The binder, an antibody Fv, covered a largely polar surface of a cyanovirin-N domain-containing protein from leotiomyceta. A loop rich in charged residues ran through the site, bordered by short helices and strands that offered some nonpolar surface.

Target sequence: MRSTTAAVASSPVQLLLLLHSPSKQLPHPTPSTMSFHLSGEDIRIEDNHILRARLRNVNGDLVDAEIDLDHCLGNADGMIQWDNRDFSQSCQNVHYAIEGGGAVPVLRCELRTEEGNWEARDVNLAERIENQDGRFVFT

Starting binder: VH: EVQLEQSGAELMKPGASVKISCKATGYTFTSHNMEWIKQRPGHSLEWIGEINAYLGFSYYNEKVKGKVTFTADASSNTAYMQLSSLTSEDSAVYYCARFYGGRSYWGQGTTLTVSS VL: DIELTQSPATLSVTPGDSVSLSCRASQSVGNFLHWYQQKSHESPRLLIKYASTLASGIPSRFSGSGSGTDFTLSINSVETEDFGVYFCQQIDEHPYTFGGGTKLDIK

Predicted structure:
């Protein structure tokens, strides 16, 4: 009996083929269900502390969004710390990267230690930054 | 454990200058953003500015430029606020405060009374 | 400067009542807004950080909501220890201004 309907894409190969598509035809996630980088475009860090992107709102439209990471990140003796401030004032070479095969939106930088050394650090921005209706929200 | 201990109450005459201290105990030494806040009797809190002793910069509310100067002594973990040319409008409680690691730390306040 | 307007100026309630305090900003501050409680002759105490996150050691009857320009502090079932003055502060841009406060009084 060959009348079985294949209603569910359940194989890793089907997911992999979707990820390798040259077109940007991946389903647009709702802002509340996925990492902001999956519902946004043109994501970058400017001036070492401003995260900018075009984020998809609840209407499906891309809108400009920004958040100042110096309001929610700090440098604690060469370690990135959430719930702190002004990390960029003792950092250098701040940039945005996608890691984990496209799954992890990372801030990379070098942070100054109390001893004056520079340490390479990164943080997963999706830990505390969300897209809520086309706006960056620190949670 | 961060604790902020401020210098004691001050009674001053108009035209004088005063220096209020705020000593931090506990740590971290690399993140010395110290904020200063004014509260006159019956008024709200007024943000005066902040100093980063590690990086050596200060930001002043424009409303207090020329009145207030921040300094710090890293060896003693102490921040200072100097007020000059005192008037009765400078009579207030002054707080030092620090936001760090998701917590807000406040000194006990220093009462300044300016009277002739 | 970003102005924060708190309302009402005074709110009289009986212990056990639930209340909401408003803070409105003159321009969007995202969620970069803190709430503080100040009791008589004491330093302010952080209640809510970043509009909606409960600060360490604060009872769960306190909650915050809002973003952009409109923010609310809610107290579910007010206790006698909650009477005092409540301030909002924006930390989006210098100077980091405070609201005028809401005094929570016993009825």
């Amino acid at each position: 009996m060959r009348s079985t309907t294949a209603a569910v894409a359940s194989s890793p190969v089907q997911l992999l083929l979707l990820l390798h598509s040259p077109s940007k035809q991946l389903p647009h996630p709702t802002p509340s269900t996925m990492s902001f980088h999956l519902s946004g475009e043109d994501i970058r860090i400017e001036d070492n502390h401003i995260l900018r992107a075009r984020l998809r709102n609840v209407n499906g439209d891309l809108v400009d969004a920004e958040i100042d990471l110096d309001h929610c990140l700090g440098n604690a003796d060469g370690m990135i710390q959430w719930d702190n401030r002004d990390f960029s004032q003792s950092c250098q070479n701040v940039h945005y990267a996608i890691e984990g095969g496209g799954a992890v939106p990372v801030l990379r930088c070098e942070l100054r230690t109390e001893e004056g050394n520079w340490e390479a650090r990164d943080v997963n921005l999706a830990e505390r930054i969300e897209n809520q209706d086309g706006r960056f929200v620190f949670t | 454990e961060v604790q902020l201990e401020q210098s004691g109450a001050e009674l001053m005459k108009p035209g004088a200058s005063v220096k209020i201290s705020c000593k931090a105990t506990g740590y971290t030494f690399t993140s010395h953003n110290m904020e200063w806040i004014k509260q006159r009797p019956g008024h709200s809190l007024e943000w005066i500015g902040e100093i980063n002793a590690y990086l050596g910069f200060s930001y002043y509310n424009e409303k207090v430029k020329g009145k207030v100067t921040f300094t710090a002594d890293a060896s003693s973990n102490t921040a200072y606020m100097q007020l000059s040319s005192l008037t009765s409008e400078d009579s207030a409680v002054y707080y030092c405060a620090r936001f760090y690691g998701g917590r807000s730390y406040w000194g006990q306040g220093t009462t300044l009374t300016v009277s002739s | 400067d970003i102005e924060l307007t708190q309302s009402p100026a005074t709110l009289s309630v009986t212990p056990g009542d639930s209340v909401s305090l408003s803070c409105r900003a003159s321009q969007s501050v995202g969620n970069f807004l803190h709430w503080y409680q100040q009791k008589s002759h004491e330093s302010p105490r952080l209640l809510i950080k970043y509009a909606s996150t409960l600060a360490s050691g604060i009872p769960s009857r306190f909650s915050g909501s809002g973003s952009g320009t409109d923010f609310t502090l809610s107290i579910n079932s007010v206790e006698t220890e909650d009477f005092g003055v409540y301030f909002c502060q924006q930390i989006d841009e210098h100077p980091y201004t405070f609201g005028g406060g809401t005094k929570l009084d016993i009825k």

All structures and binding effects described here were computed, and however plausible, they remain predictions. Binder residues are marked HC (heavy chain) or LC (light chain), and unmarked residues belong to the target. Numbering runs sequentially along each chain rather than following an antibody scheme. Each variant was compared with the parent sequence, meaning the best design up to that point.

The first substitution was HC Gly102 to Trp, in CDR-H3, where the glycine made a backbone-to-backbone hydrogen bond with target Asp83. Under this substitution, predicted affinity for the target went down sharply. The variant could not be placed on the target reliably. A backbone bond requires the chains to approach closely, and the bulky indole probably prevented that or changed the shape of the loop.

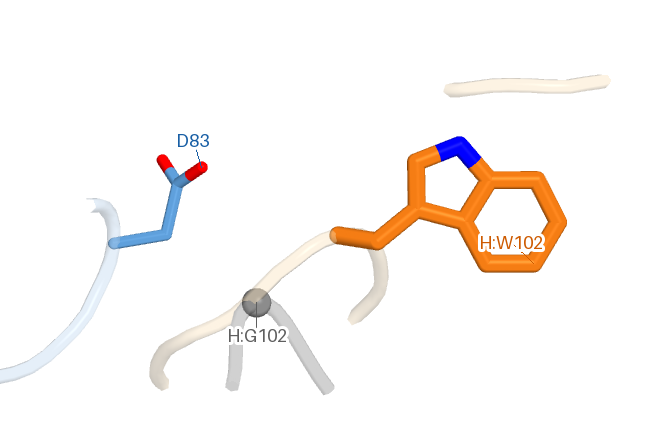
HC Gly102 to Trp beside target Asp83, with the old residue in gray, the new one in orange and the target in blue. Only one of the repeated predictions is pictured each time, with dashes for its possible hydrogen bonds; the text goes by what most predictions agree on, which may be fewer bonds.

LC Phe32 to His changed a CDR-L1 ring that rested against target Ile67 and His71. It seemed from the prediction that histidine, placed in the parent sequence, was highly unfavorable to binding. No dependable binding arrangement emerged. Histidine is also aromatic, but it is smaller and more polar, and it may have been a poor cover for this partly hydrophobic patch.

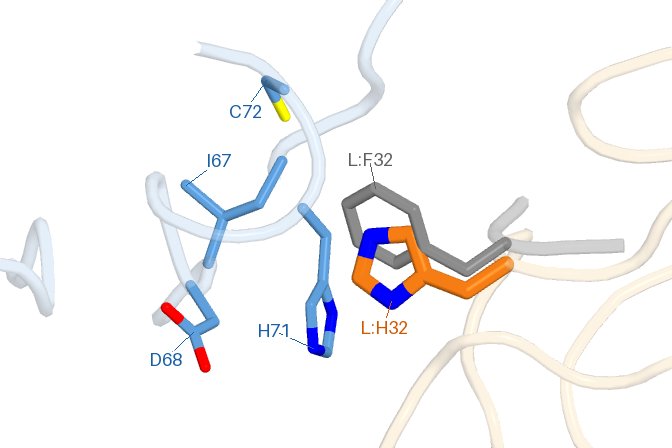
LC Phe32 to His, with target Ile67, Asp68, His71 and Cys72.

The next variant combined HC Glu35 to Asn with LC Asp92 to Thr. The glutamate, in CDR-H1, formed a salt bridge with target Arg85, while the aspartate, in CDR-L3, lay against His71 and hydrogen-bonded to it through its own backbone. With this pair, the binder was predicted to hold the target far more loosely, and its position was uncertain. Losing the charge opposite Arg85 was a plausible cause, but the effects of the two substitutions could not be separated.

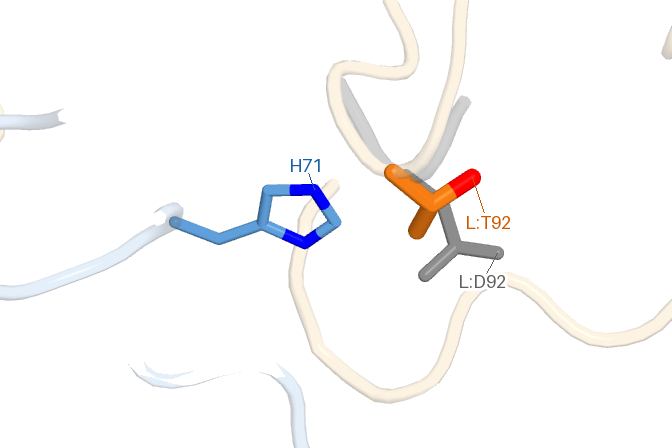
LC Asp92 to Thr near target His71, with the variant laid onto the parent's pose.

HC Tyr54 to Gln replaced a CDR-H2 residue that packed against target Arg112 and hydrogen-bonded to the backbone of Thr113. Relative to the parent sequence, the modelled variant probably bound worse. Its contacts could not be established with confidence. Glutamine can form hydrogen bonds but lacks a broad, flat face to lay against an arginine, which suggested that the ring mattered here.

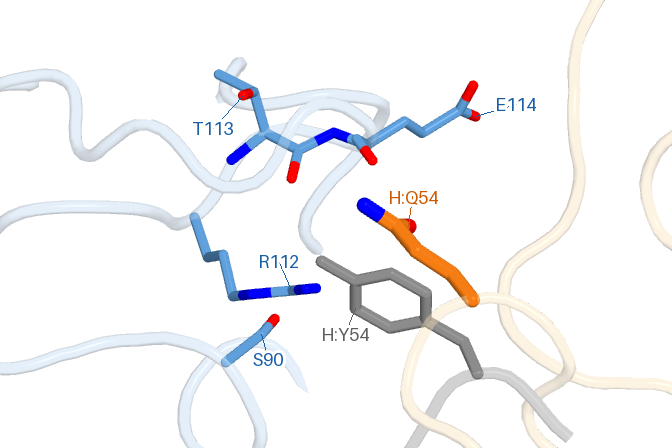
HC Tyr54 to Gln, with target Ser90, Arg112, Thr113 and Glu114.

HC Leu55 to Val was then tried together with HC Tyr100 to Glu. The leucine, in CDR-H2, sat against target Gln89 and Ser90, and the tyrosine, in CDR-H3, only grazed Ala76, Gln81, Asp83 and Asn84. Given both substitutions, predicted binding rose, and this variant became the parent sequence.

Neither new side chain made much contact: the valine brushed Gln89 and Arg112, and the glutamate brushed Gln81, Asp83 and Asn84. Nearby, however, HC Tyr54 gained packing against Asn75 and Ser90 and a hydrogen bond to the backbone of Asp77. The smaller side chains may have let the loops settle differently, although this variant alone could not assign the credit.

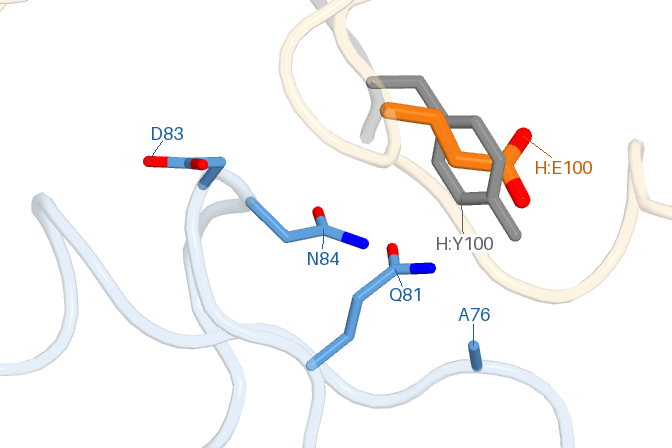
HC Tyr100 to Glu, with target Ala76, Gln81, Asp83 and Asn84.

Another pair was HC Glu50 to Asn and LC Tyr50 to Gly. The CDR-H2 glutamate lay close to the like charge of target Asp86, and the CDR-L2 tyrosine packed against Asp83 and Phe138. Relative to the parent sequence, the pair made the predicted interaction much weaker and left the binding geometry unresolved. Any relief of charge repulsion may have been outweighed by removal of the tyrosine ring, but neither substitution was tested alone.

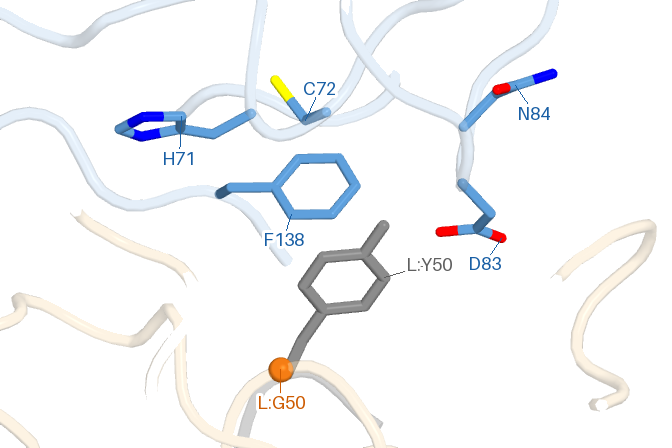
LC Tyr50 to Gly near target His71, Cys72, Asp83, Asn84 and Phe138, with the variant laid onto the parent's pose.

HC Phe99 to Gly removed a CDR-H3 side chain that lay across target Asp83, Asn84 and Arg85. Under this substitution, computed affinity fell steeply, and no trustworthy model of the complex resulted. Even a charged loop presents carbon surface for a ring to cover. Glycine probably left a gap there and may also have made CDR-H3 more flexible.

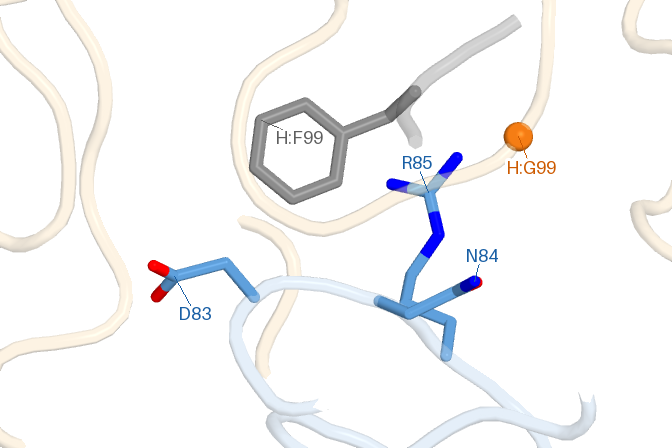
HC Phe99 to Gly near target Asp83, Asn84 and Arg85, with the variant superimposed on the parent's pose.

LC His94 to Arg altered a CDR-L3 position that had no consistent contact with the target. In the parent sequence, arginine appeared favorable to predicted binding, and it was carried forward.

The new side chain formed a salt bridge with Asp86, and its reach and positive charge probably explained the gain. The heavy chain contacts shifted as well: HC His32 now packed against Ala76 and HC Val55 against Gln89, while HC Tyr54 gave up its recently acquired contacts with Asn75, Asp77 and Ser90.

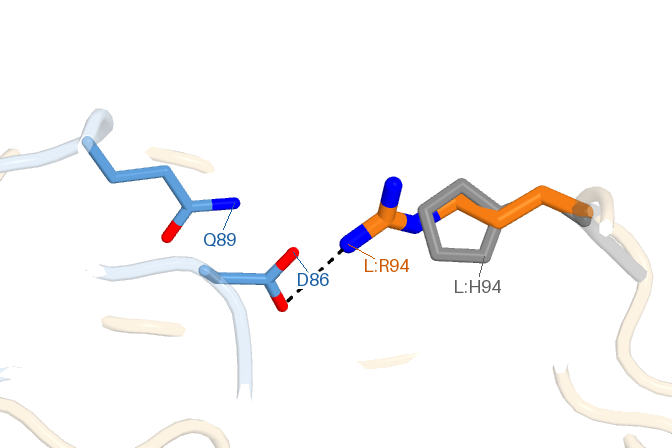
LC His94 to Arg, with target Asp86 and Gln89.

LC Asn31 to Phe was paired with LC Lys49 to Tyr. The asparagine, in CDR-L1, hydrogen-bonded to the backbone of target Phe138, and the lysine, a framework residue, formed a salt bridge with Asp83. This variant was predicted to bind far more loosely than the parent sequence, with no well-defined placement. Phenylalanine cannot supply that side-chain hydrogen bond and tyrosine lacks the positive charge, so either loss, or both, could have been responsible.

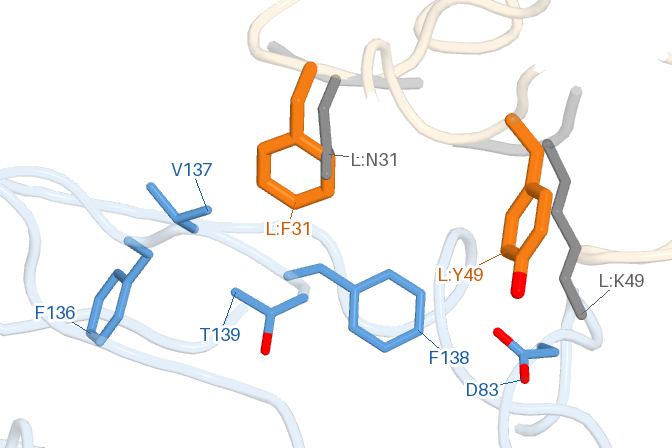
LC Asn31 to Phe and LC Lys49 to Tyr, with target Asp83, Phe136, Val137, Phe138 and Thr139.

LC Tyr50 to Met was a single substitution of the ring that lay against target Asp83 and Phe138. By the prediction, it probably bound much worse than the parent sequence. How it would sit on the target was unclear. Together with the earlier glycine variant, this suggested that the site called for tyrosine's rigid ring, and perhaps its hydroxyl, which a flexible hydrophobic chain could not replace.

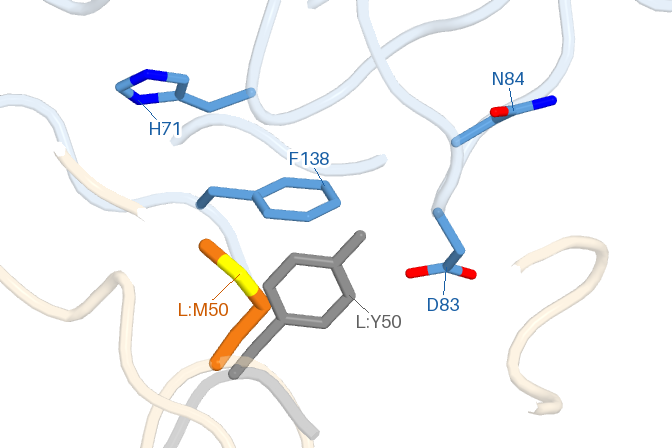
LC Tyr50 to Met, with target His71, Asp83, Asn84 and Phe138.

HC Val55 to Leu restored the starting residue at a position where valine now packed against target Gln89 and Ser90. Given this reversion, modelled binding dropped, and valine was retained.

Leucine touched the same residues, and HC Phe29 even gained a contact with Ala76, so the contacts did not explain the decline. The comparison did isolate a preference for valine in this background, suggesting that it had contributed to the earlier paired gain. The contribution of HC Glu100 remained unknown.

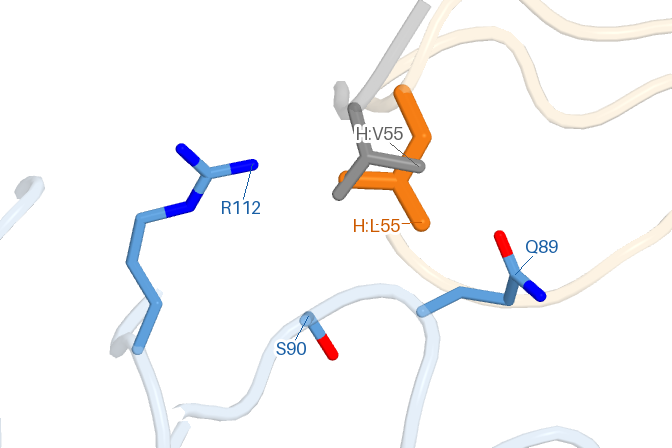
HC Val55 to Leu, with target Gln89, Ser90 and Arg112.

HC Gly101 to Ile added a branched side chain in CDR-H3, where the glycine backbone hydrogen-bonded to target Gln81 and to the backbone of Asp83. Relative to the parent sequence, it made the computed interaction much weaker.

Isoleucine packed against Asp83, but the glycine's hydrogen bonds were gone. HC Thr30 lost its contact with Glu114, and HC His32 lost those with Ala76 and Asn84. New hydrogen bonds formed from HC Ser31 to Asn84, HC Tyr54 to Arg112 and HC Tyr59 to Gln89. The added bulk had apparently pushed the binder into a less suitable fit.

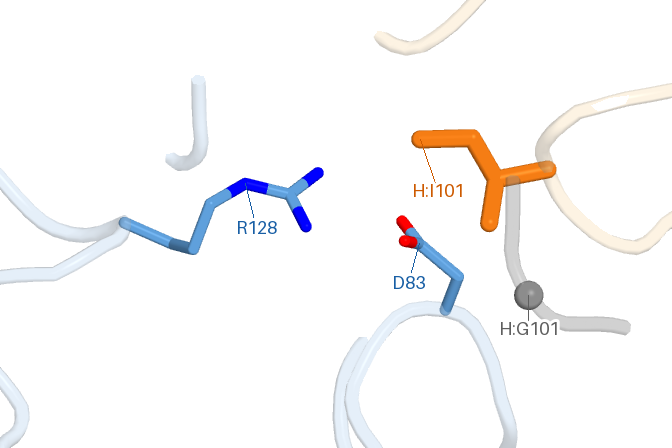
HC Gly101 to Ile near target Asp83 and Arg128, with the parent laid onto the variant's pose.

HC Gly102 to Leu returned to the neighboring glycine, whose backbone bonded to that of target Asp83. Under this substitution, expected affinity went down markedly, and the complex could not be modelled convincingly. Leucine and tryptophan differ in size and shape yet fared alike, which pointed to a need for glycine's compactness or its backbone freedom.

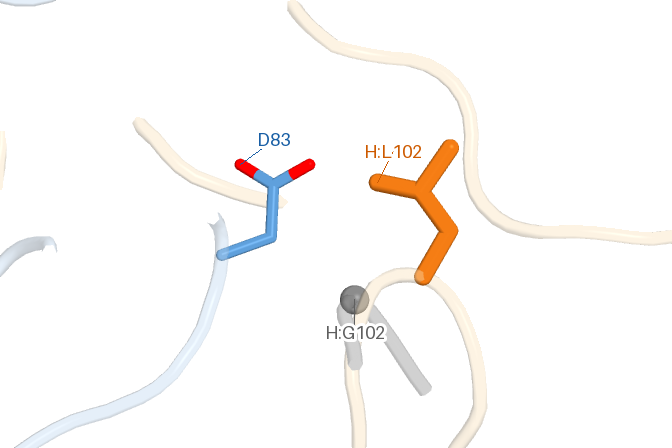
HC Gly102 to Leu near target Asp83, with the variant laid onto the parent's pose.

HC Tyr54 to Phe removed the hydroxyl from a residue that packed against target Arg112, Thr113 and Glu114. The tyrosine also hydrogen-bonded to the Thr113 backbone and, through its own backbone, to Arg112. The prediction suggested that phenylalanine was favorable to binding in the parent sequence, and it was kept.

The ring preserved its packing and the backbone bond to Arg112 persisted, while the bond to Thr113 disappeared. Elsewhere, HC Glu35 gained packing against Arg85. Read alongside the glutamine variant, this implied that the ring was the useful part, and that the hydroxyl's bond may not have repaid the cost of shedding water.

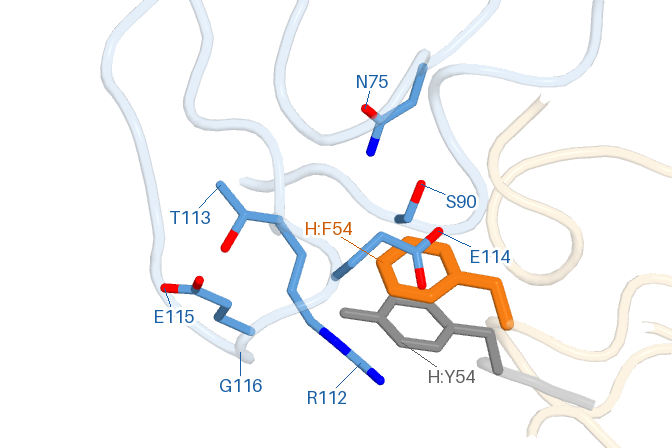
HC Tyr54 to Phe, with target Asn75, Ser90, Arg112, Thr113, Glu114, Glu115 and Gly116.

That variant was the best overall. It carried HC Tyr54 to Phe, HC Leu55 to Val, HC Tyr100 to Glu and LC His94 to Arg. Its interface was modelled with confidence, and its predicted binding was far better than that of the starting design.

Final binder: VH: EVQLEQSGAELMKPGASVKISCKATGYTFTSHNMEWIKQRPGHSLEWIGEINAFVGFSYYNEKVKGKVTFTADASSNTAYMQLSSLTSEDSAVYYCARFEGGRSYWGQGTTLTVSS VL: DIELTQSPATLSVTPGDSVSLSCRASQSVGNFLHWYQQKSHESPRLLIKYASTLASGIPSRFSGSGSGTDFTLSINSVETEDFGVYFCQQIDERPYTFGGGTKLDIK

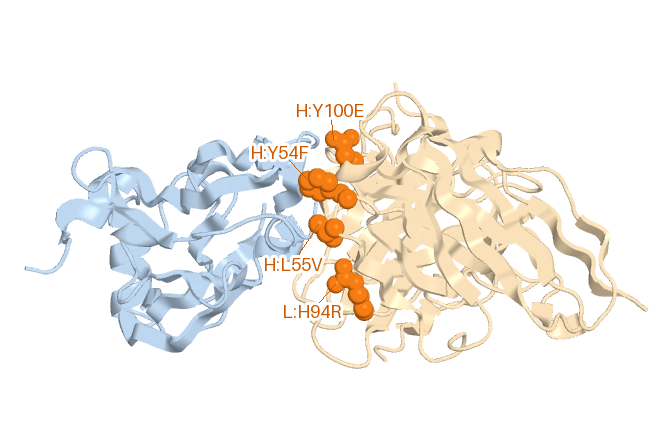
The final complex, with the target in pale blue, the binder in pale orange and the side chains that differ from the start as orange spheres.

For this target, the predictions favored a close fit around Asp83, with HC Gly101 and HC Gly102 supplying backbone hydrogen bonds and the rings of HC Phe99 and LC Tyr50 packed alongside. They also favored LC Phe32 on the patch around Ile67 and His71, HC Phe54 along Arg112 to Glu114, and the compact HC Val55 beside Gln89 and Ser90.

The favored design paired the loop's charges, with LC Arg94 opposite Asp86, LC Lys49 opposite Asp83, and HC Glu35 and HC Glu50 opposite Arg85. Of these, only the arginine was tested alone, and support for LC Asn31 and LC Asp92 likewise came from paired substitutions. The predictions argued against adding bulk at the two CDR-H3 glycines, exchanging the packing rings for smaller, more flexible or more polar side chains, and giving up established salt bridges.